Q: The target is an archaeal DNA polymerase sliding clamp, or possibly one domain of it: MRLIESSASDTPLPKISYDAKIGLTSTAFDKILGDVQVVSDYLTITATPSKAEFSGKGDSGEVVIDLEKGMEELTDISVEQDSTGTYSLEYLNPIVKAVGTSAGSVTCEYSTAKPLRIEFKVANMGRIHFYLAPRVES

The starting design is a 65-residue minibinder: SEEGLLIYVTVKDENGNETYYPILFFFEFFEDVSEEEREEFKKELKKKVKEALSLMKKLKAALRQ

Structure prediction before any mutation:
Amino acid sequence: MRLIESSASDTPLPKISYDAKIGLTSTAFDKILGDVQVVSDYLTITATPSKAEFSGKGDSGEVVIDLEKGMEELTDISVEQDSTGTYSLEYLNPIVKAVGTSAGSVTCEYSTAKPLRIEFKVANMGRIHFYLAPRVES
Amino acid sequence: SEEGLLIYVTVKDENGNETYYPILFFFEFFEDVSEEEREEFKKELKKKVKEALSLMKKLKAALRQ
Repeated sequence: MRLIESSASDTPLPKISYDAKIGLTSTAFDKILGDVQVVSDYLTITATPSKAEFSGKGDSGEVVIDLEKGMEELTDISVEQDSTGTYSLEYLNPIVKAVGTSAGSVTCEYSTAKPLRIEFKVANMGRIHFYLAPRVES
Repeated sequence: SEEGLLIYVTVKDENGNETYYPILFFFEFFEDVSEEEREEFKKELKKKVKEALSLMKKLKAALRQ
């Protein structure tokens, strides 16, 4: 099935503004998701200007993985406002495993309580992205 | 410059129950990537996503035991 692509025009398109942008290697992201999945069906991402934190908490324990500015795995971090989002691993983990073998890096963009935009850079092919709705905290 | 593709992936569990996964991908292919290469990439992506979802569902079922 194919959707109508948006066309370039002289009329400016609305820009989606995200408070946090985190770039990391696909290998690191895959490992993080695998580790979080051990304890939780959900991934929580917390970002400050110098640190991206990936976490999950469940009955069997808690996993917290910090990537700080300067670490090789953290390829980009740009945070306009401290941001926290929680997202289901049900789609995320399988997609990252499927695409990650073809992509060297991944970028996560989000704002608190808003959809997560995930973009993969695939060598010689281009870019692919998708969106995940956030979980409402209860 | 962008192409949207909605991929429907059907996963059957060991009891024969079907789960549909509607996943919407957006592609920005480099200009020199042919239509044949684009279609093959989309086909392989769909296959890989289906395999990964099926594996994850089997693992979740096993852990419920």

How does it sit on the target?

A: Its second strand pairs with a target strand through backbone hydrogen bonds to Met125, Arg127 and His129. Hydrophobic side chains on that binder strand cover target Ile95, Ile128 and Phe130, while the binder's helix lies against target Pro94 and Ala98. These structures and all effects on binding are computed predictions, not measurements.

Q: Binder Lys48, in the helix, touches target Ala98 and hydrogen-bonds to Thr101. What does K48E do to affinity?

A: It leaves predicted affinity about unchanged, so the starting design remains the parent, the best so far on which each variant is built. Glutamate keeps the Ala98 contact but loses the hydrogen bond, and the binder shifts. That bond seems dispensable.

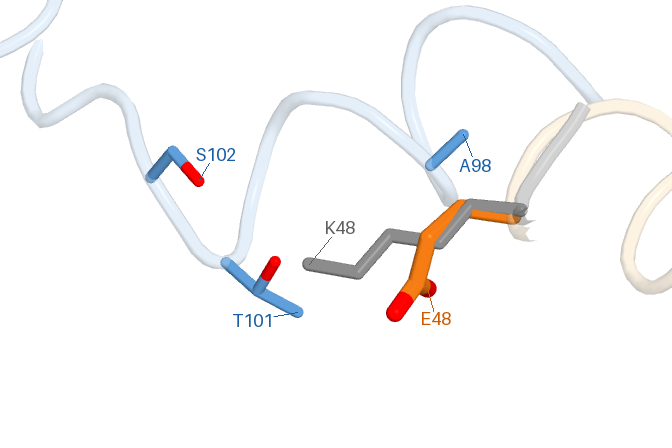
K48E is shown beside target Ala98, Thr101 and Ser102, with the old side chain gray, the new one orange and target residues blue. These views use one predicted model apiece and draw its polar contacts as dashes; the discussion ignores those that don't recur across predictions.

Q: Binder Phe29, on the second strand, rests on target Met125. True or false: F29E would favor binding.

A: False; it is predicted to disfavor binding. The binder docks differently, with glutamate only grazing target Arg2. A charged group is probably a poor substitute for a ring against the nonpolar methionine.

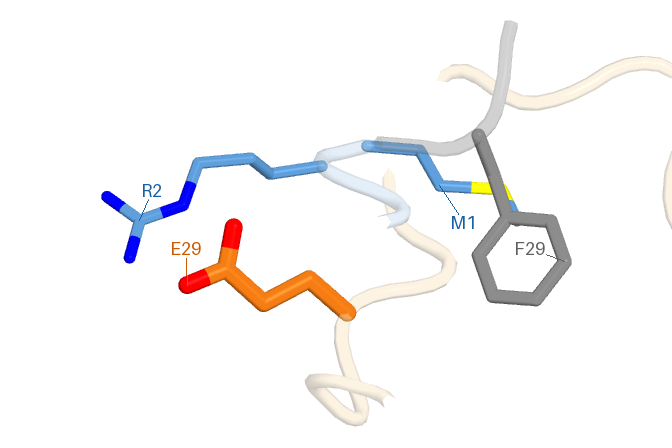
F29E is shown near target Met1 and Arg2, with the old binder laid onto the new pose.

Q: Binder Glu2, in a loop, just brushes target His129. Does the E2V variant show enhanced affinity?

A: No, predicted affinity is comparable, and the parent stays. In a shifted pose, valine touches target Leu13 and makes backbone hydrogen bonds to Asp10 and Thr11, while binder Phe25 leaves target Phe130. The gains and losses may cancel.

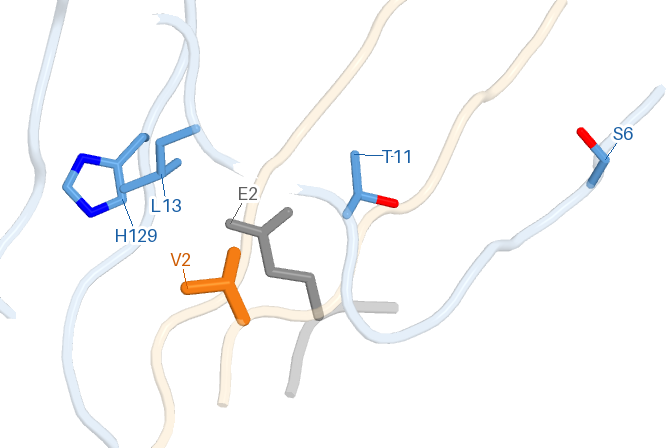
E2V is shown with target Ser6, Thr11, Leu13 and His129.

Q: Binder Leu53, in the helix, touches target Pro94. Should the L53F variant bind worse than the parent?

A: No, it is predicted to bind better, and it becomes the parent. Phenylalanine reaches target Tyr91 and Ile95 as well as Pro94, so the larger ring probably fills this hydrophobic patch more fully. Binder Lys57 also gains a salt bridge to target Glu90.

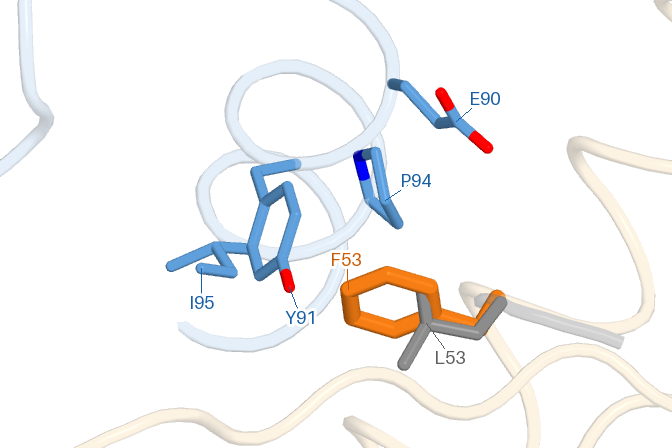
L53F is shown with target Glu90, Tyr91, Pro94 and Ile95.

Q: On the binder's second strand, Ile23 touches target Tyr91 and Ile95, Phe25 touches target Ile95, Val99, Ile128 and Phe130, and Glu28 has a backbone bond and salt bridge to target Arg127. Can I order I23S, F25L and E28N together without losing binding?

A: No, predicted binding drops sharply. The binder shifts, and both serine and leucine miss target Ile95. Asparagine keeps the backbone bond without the salt bridge. Reduced hydrophobic cover is a plausible cause, though no single mutation can be blamed.

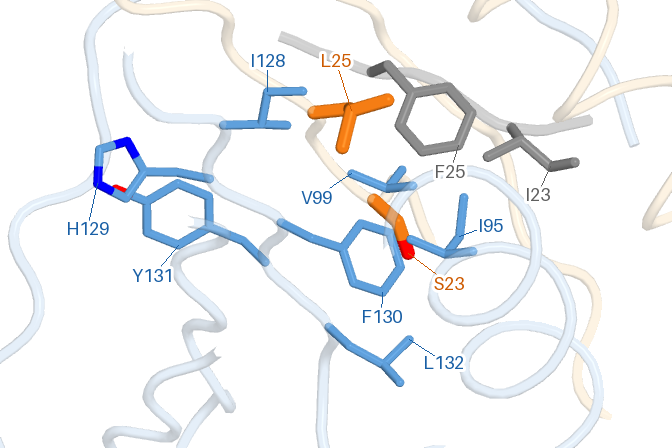
F25L and I23S are shown with target residues including Ile95, Val99, Ile128 and Phe130.

Q: Binder Tyr21, on the same strand, lies against target Glu90 and Tyr91 and hydrogen-bonds to the glutamate. What does Y21F do to affinity?

A: It leaves modelled affinity about the same and is not kept. The ring still meets target Tyr91, and binder Lys60 replaces Lys57 as the salt-bridge partner of target Glu90. The hydroxyl appears unnecessary.

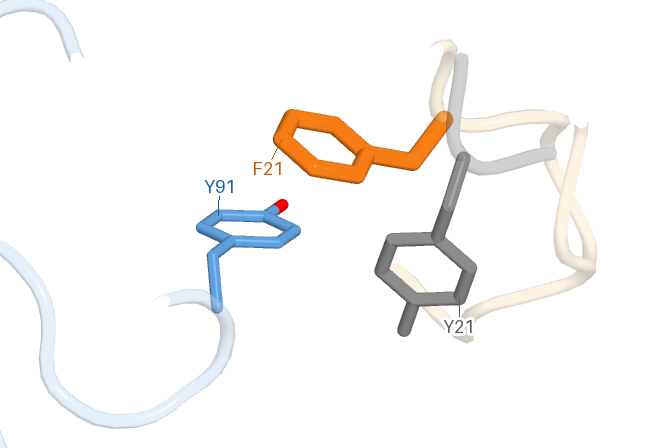
Y21F is shown beside target Tyr91, with the old binder laid onto the new pose.

Q: Binder Thr19, earlier on that strand, has no stable target contact. True or false: T19V would favor binding.

A: False; predicted binding is essentially unaffected, so the parent stays. Some contacts rearrange elsewhere, but valine also makes no lasting contact, which may explain the tolerance.

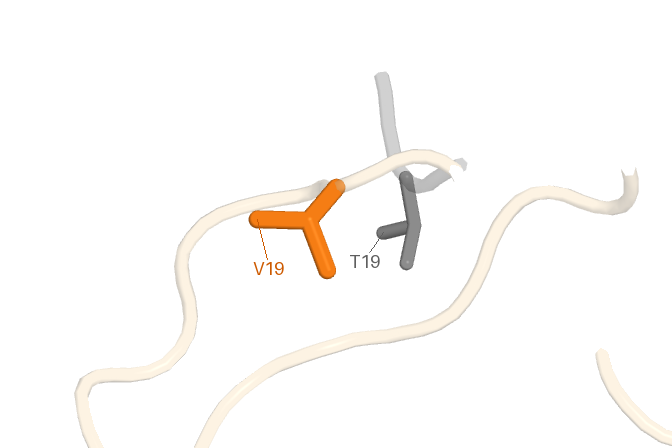
T19V is shown with the old binder laid onto the new pose and no target residue close enough to draw.

Q: Binder Phe26 pairs its backbone with target His129 and lies against that residue and Tyr131. Does F26Y enhance affinity?

A: No, predicted affinity is diminished. Tyrosine keeps those contacts and adds target Leu13 and Pro14, so the contacts do not explain the loss. One possibility is a cost for partly burying the hydroxyl.

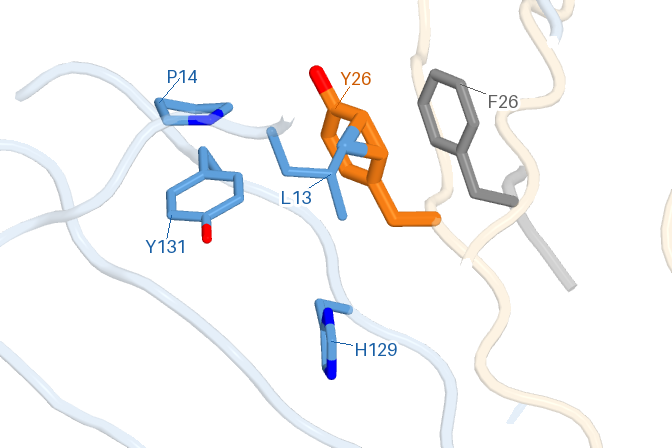
F26Y is shown with target Leu13, Pro14, His129 and Tyr131.

Q: Besides binder Phe26 on target His129 and Tyr131, the binder has loop residue Val33 on target Met125 and helix residue Lys60 salt-bridged to target Asp41. Should a variant with F26L, V33Q and K60Y bind worse?

A: Yes, it is predicted to bind far worse. The binder adopts another pose, with leucine and glutamine disengaged and tyrosine on target Met125. Disturbing several anchors probably undoes the original arrangement, but their shares cannot be separated.

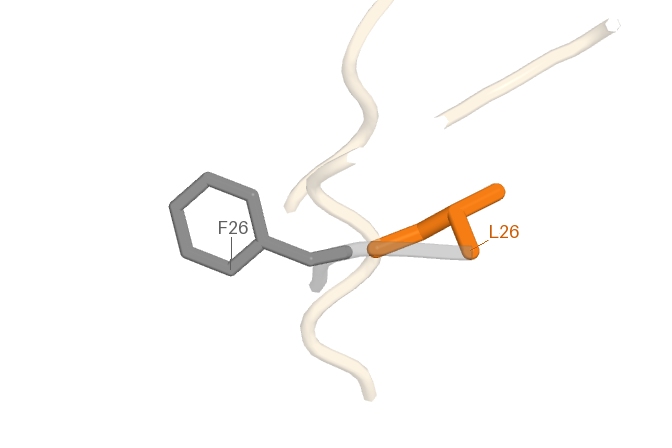
F26L is shown with the old binder laid onto the new pose and no target residue within drawing range.

Q: In the binder's helix, Phe41 touches target Val122 and Met125, Ala52 touches target Pro94 and Ala98, and Phe53 touches target Tyr91, Pro94 and Ile95. Can I order F41W, A52P and F53K without losing binding?

A: No, binding is expected to drop. The pose shifts, and although tryptophan adds target Ser102, proline and lysine make no steady contacts. Proline may distort the helix and lysine may suit the hydrophobic patch poorly, but neither effect is isolated.

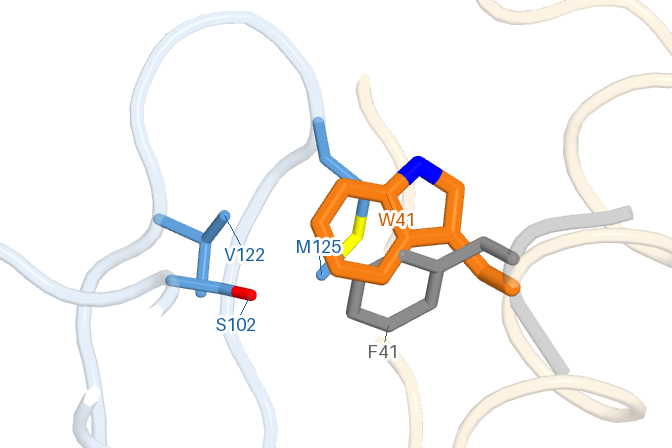
F41W is shown with target Ser102, Val122 and Met125.

Q: In the parent, binder Glu2 hydrogen-bonds to target His129, binder Phe27 touches target Ile128, and binder Ala52 meets target Pro94 and Ala98. What do E2D, F27W and A52K together do to affinity?

A: They lower predicted affinity greatly. The binder shifts, aspartate loses the hydrogen bond, tryptophan stays on target Ile128, and lysine adds target Lys97. Neighboring positive charges or the bulkier ring could be responsible.

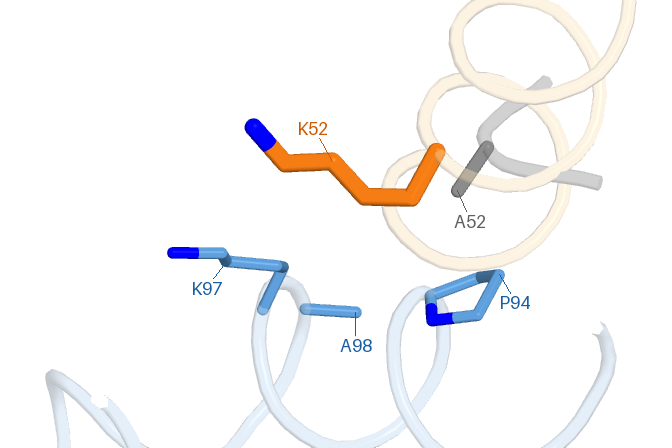
A52K is shown with target Pro94, Lys97 and Ala98, with the old binder laid onto the new pose.

Q: Binder Leu24, on the second strand, only skims target His129 and Phe130. True or false: L24F would favor binding.

A: False; it is predicted to weaken binding. The ring engages those residues no better, and binder Lys57 loses its salt bridge to target Glu90. That bridge also disappears with Y21F at no apparent cost, so the cause is unclear.

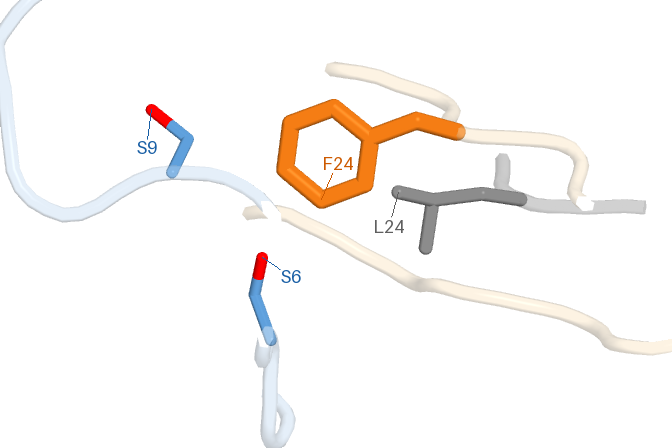
L24F is shown with target Ser6 and Ser9.

Q: Binder Ala52 sits against target Pro94 and Ala98. Does the A52E variant show enhanced affinity?

A: Yes, predicted affinity is enhanced, and A52E joins L53F in the parent. Glutamate keeps both contacts and reaches target Lys97, while binder Met56 gains target Glu90. A longer, negative side chain plausibly suits the nearby lysine, although no salt bridge is modelled.

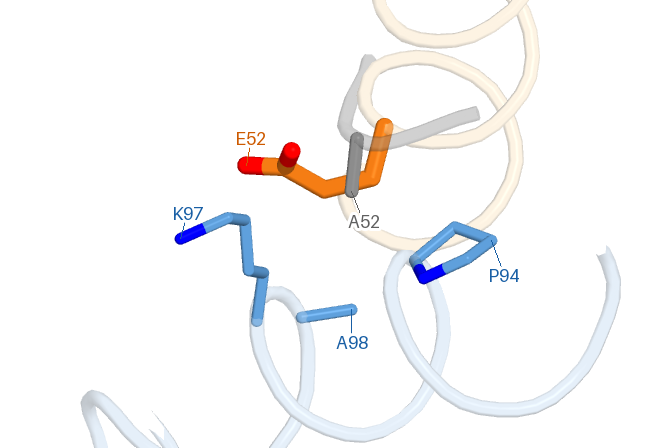
A52E is shown with target Pro94, Lys97 and Ala98.

Q: Binder Gly4, on the first strand, has no stable contact, and binder Glu28 pairs its backbone with target Arg127. Binder Phe30, in a loop, pairs with target Met125 and covers Asn124 through Gly126. Should G4P, E28K and F30L together bind worse?

A: No, this variant is predicted to bind better, and all three mutations carry forward. Their contacts stay the same, but binder Leu45 gains target Ala98 and binder Arg64 forms a salt bridge with target Asp41. Lysine may relieve repulsion from target Glu119, which lies near binder Glu28 in some models, but no mutation can be credited alone.

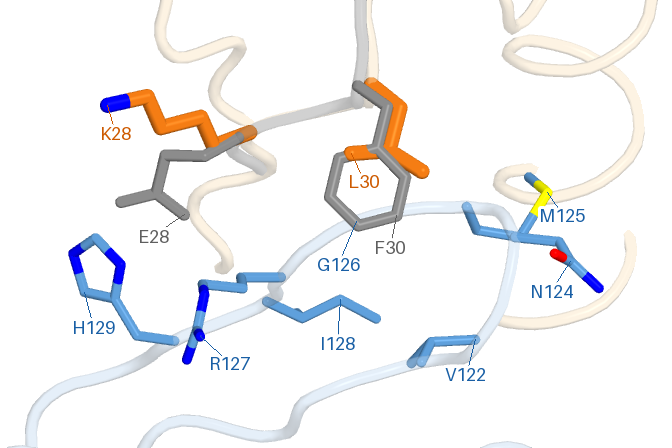
F30L and E28K are shown with target residues including Asn124, Met125, Gly126 and Arg127.

Q: Binder Asp32, in a loop, makes no lasting target contact. Can I order D32G without losing binding?

A: Yes, binding is expected to hold steady, though the parent keeps aspartate. Glycine does not engage the target either, so this side chain probably matters little to the interface.

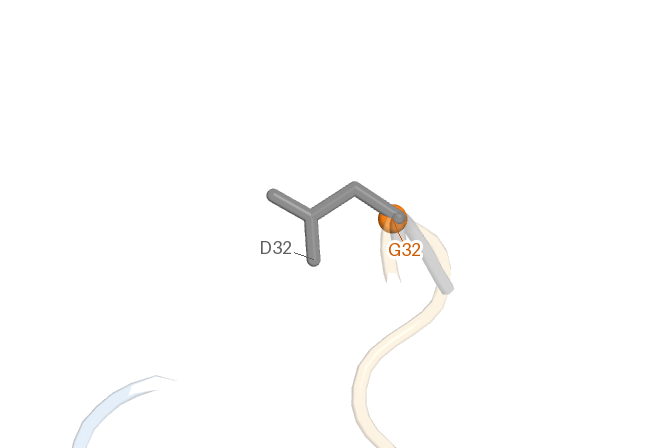
D32G is shown with no target residue close enough to draw.

Q: Binder Ile23 touches target Tyr91 and Ile95, binder Phe29 touches target Met125, and binder Lys57 bridges to target Glu90. What do I23F, F29M and K57L do to affinity?

A: They lower it greatly in the prediction. The new strand residues keep the same partners, but leucine cannot form the salt bridge, and other contacts go, including binder Leu45 on target Ala98. Altered side-chain shapes may loosen the fit and compound the lost charge pair.

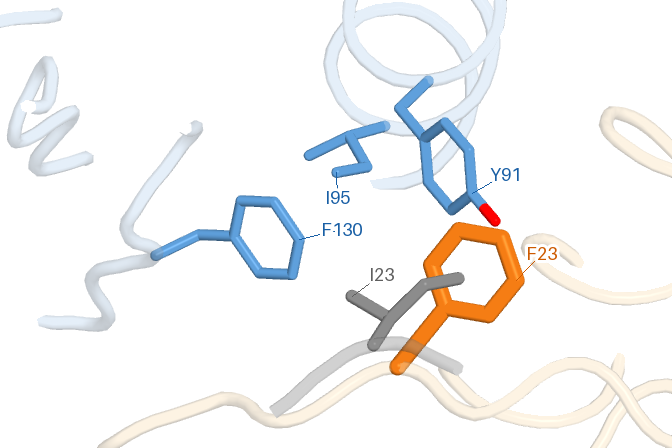
I23F is shown with target Tyr91, Ile95 and Phe130.

Q: Binder Lys28 pairs with target Arg127, binder Glu52 touches target Pro94, Lys97 and Ala98, and binder Phe53 covers target Tyr91, Pro94 and Ile95. True or false: reverting them with K28E, E52A and F53L would favor binding.

A: False; it is predicted to disfavor binding. Alanine and leucine touch only target Pro94. Glutamate makes a salt bridge to target Arg127 but sits near the like charge of Glu119. The loss fits the earlier gains from L53F and A52E, leaving the role of binder position 28 unresolved.

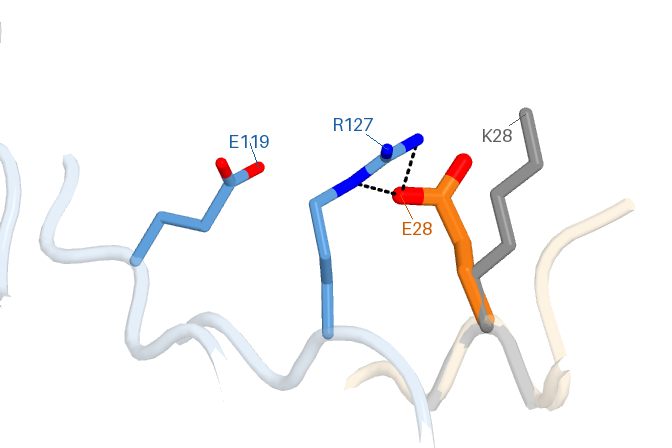
K28E is shown with target Glu119 and Arg127.

Q: Binder Tyr21 meets target Glu90 and Tyr91, binder Phe25 covers target Ile95, Ile128 and Phe130, and binder Glu52 spans target Pro94, Lys97 and Ala98. Do Y21R, F25Y and E52D enhance affinity?

A: No, predicted affinity is much diminished. Arginine keeps only target Tyr91. Tyrosine and aspartate hydrogen-bond to the target backbone at Ile95 and Ala98 respectively, but aspartate misses Lys97. The new bonds may not repay the lost contacts and a hydroxyl in nonpolar surroundings.

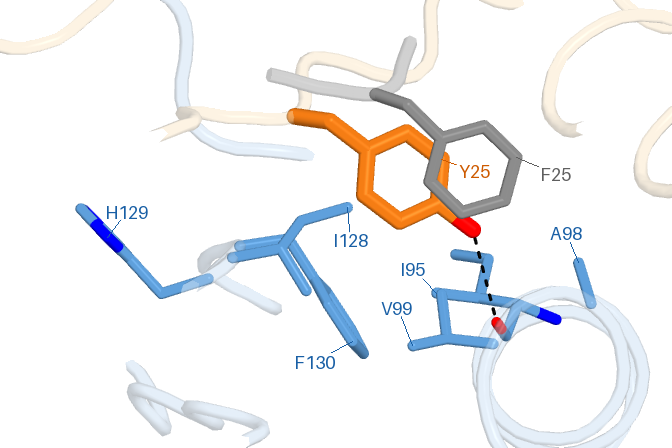
F25Y is shown with target residues including Ile95, Ala98, Ile128 and Phe130.

Q: Binder Leu45, in the helix, rests on target Ala98 and Val99. Should the L45I variant bind worse?

A: No, it is predicted to bind about the same, and the parent stays. Isoleucine keeps target Val99 and trades Ala98 for Ile128, apparently an even hydrophobic exchange.

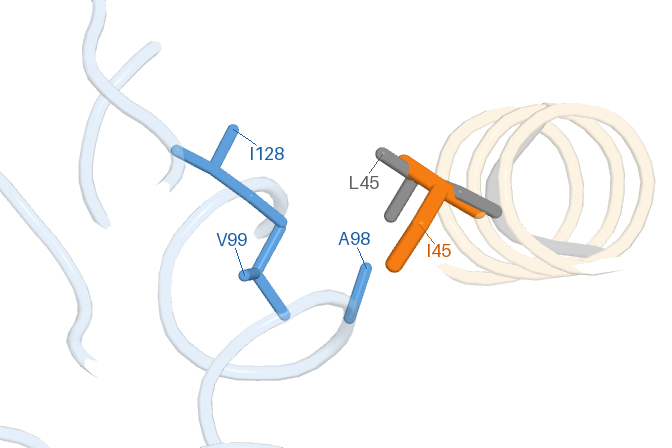
L45I is shown with target Ala98, Val99 and Ile128.

Q: Which design is best overall?

A: The one carrying G4P, E28K, F30L, A52E and L53F. It is predicted to bind far better than the start, and its interface is modelled with confidence. Its sequence is: SEEPLLIYVTVKDENGNETYYPILFFFKFLEDVSEEEREEFKKELKKKVKEEFSLMKKLKAALRQ

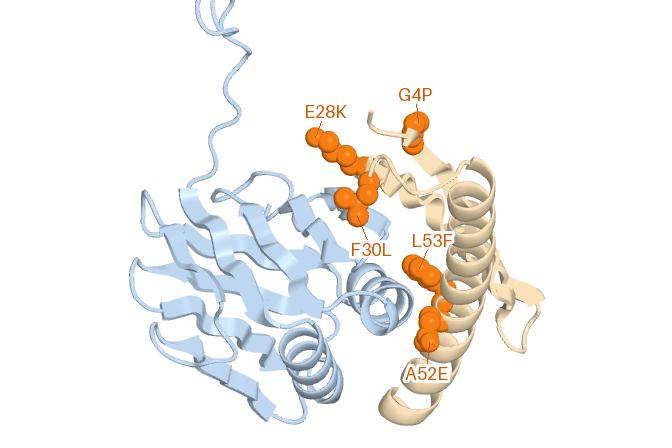
The final complex is shown with the target pale blue, the binder pale orange and side chains that differ from the start as orange spheres.

Q: What does this target want from a binder?

A: The predictions favor backbone pairing from binder positions 26, 28 and 30 to target His129, Arg127 and Met125, flanked by hydrophobic side chains: isoleucine at binder position 23 and phenylalanines at 25, 26, 27 and 29. Single mutations support the phenylalanines at 26 and 29; the others rest on combined changes.

On the binder's helix, the clearest preferences are phenylalanine at 53, against target Tyr91, Pro94 and Ile95, and glutamate at 52, beside target Lys97. Binder Phe41 and Leu45 extend the nonpolar surface, while binder Lys57, Lys60 and Arg64 offer positive charges to target Glu90 and Asp41. Binder Pro4, Lys28 and Leu30 are favored as a set.

The predictions argue against a negative charge at binder position 29, a hydroxyl on the ring at 26 and phenylalanine at 24. Less certainly, they discourage reshaping 23 and 25, or placing proline, lysine or aspartate at 52. They favor a close hydrophobic fit with compatible charges around it, and extra contacts alone are not enough.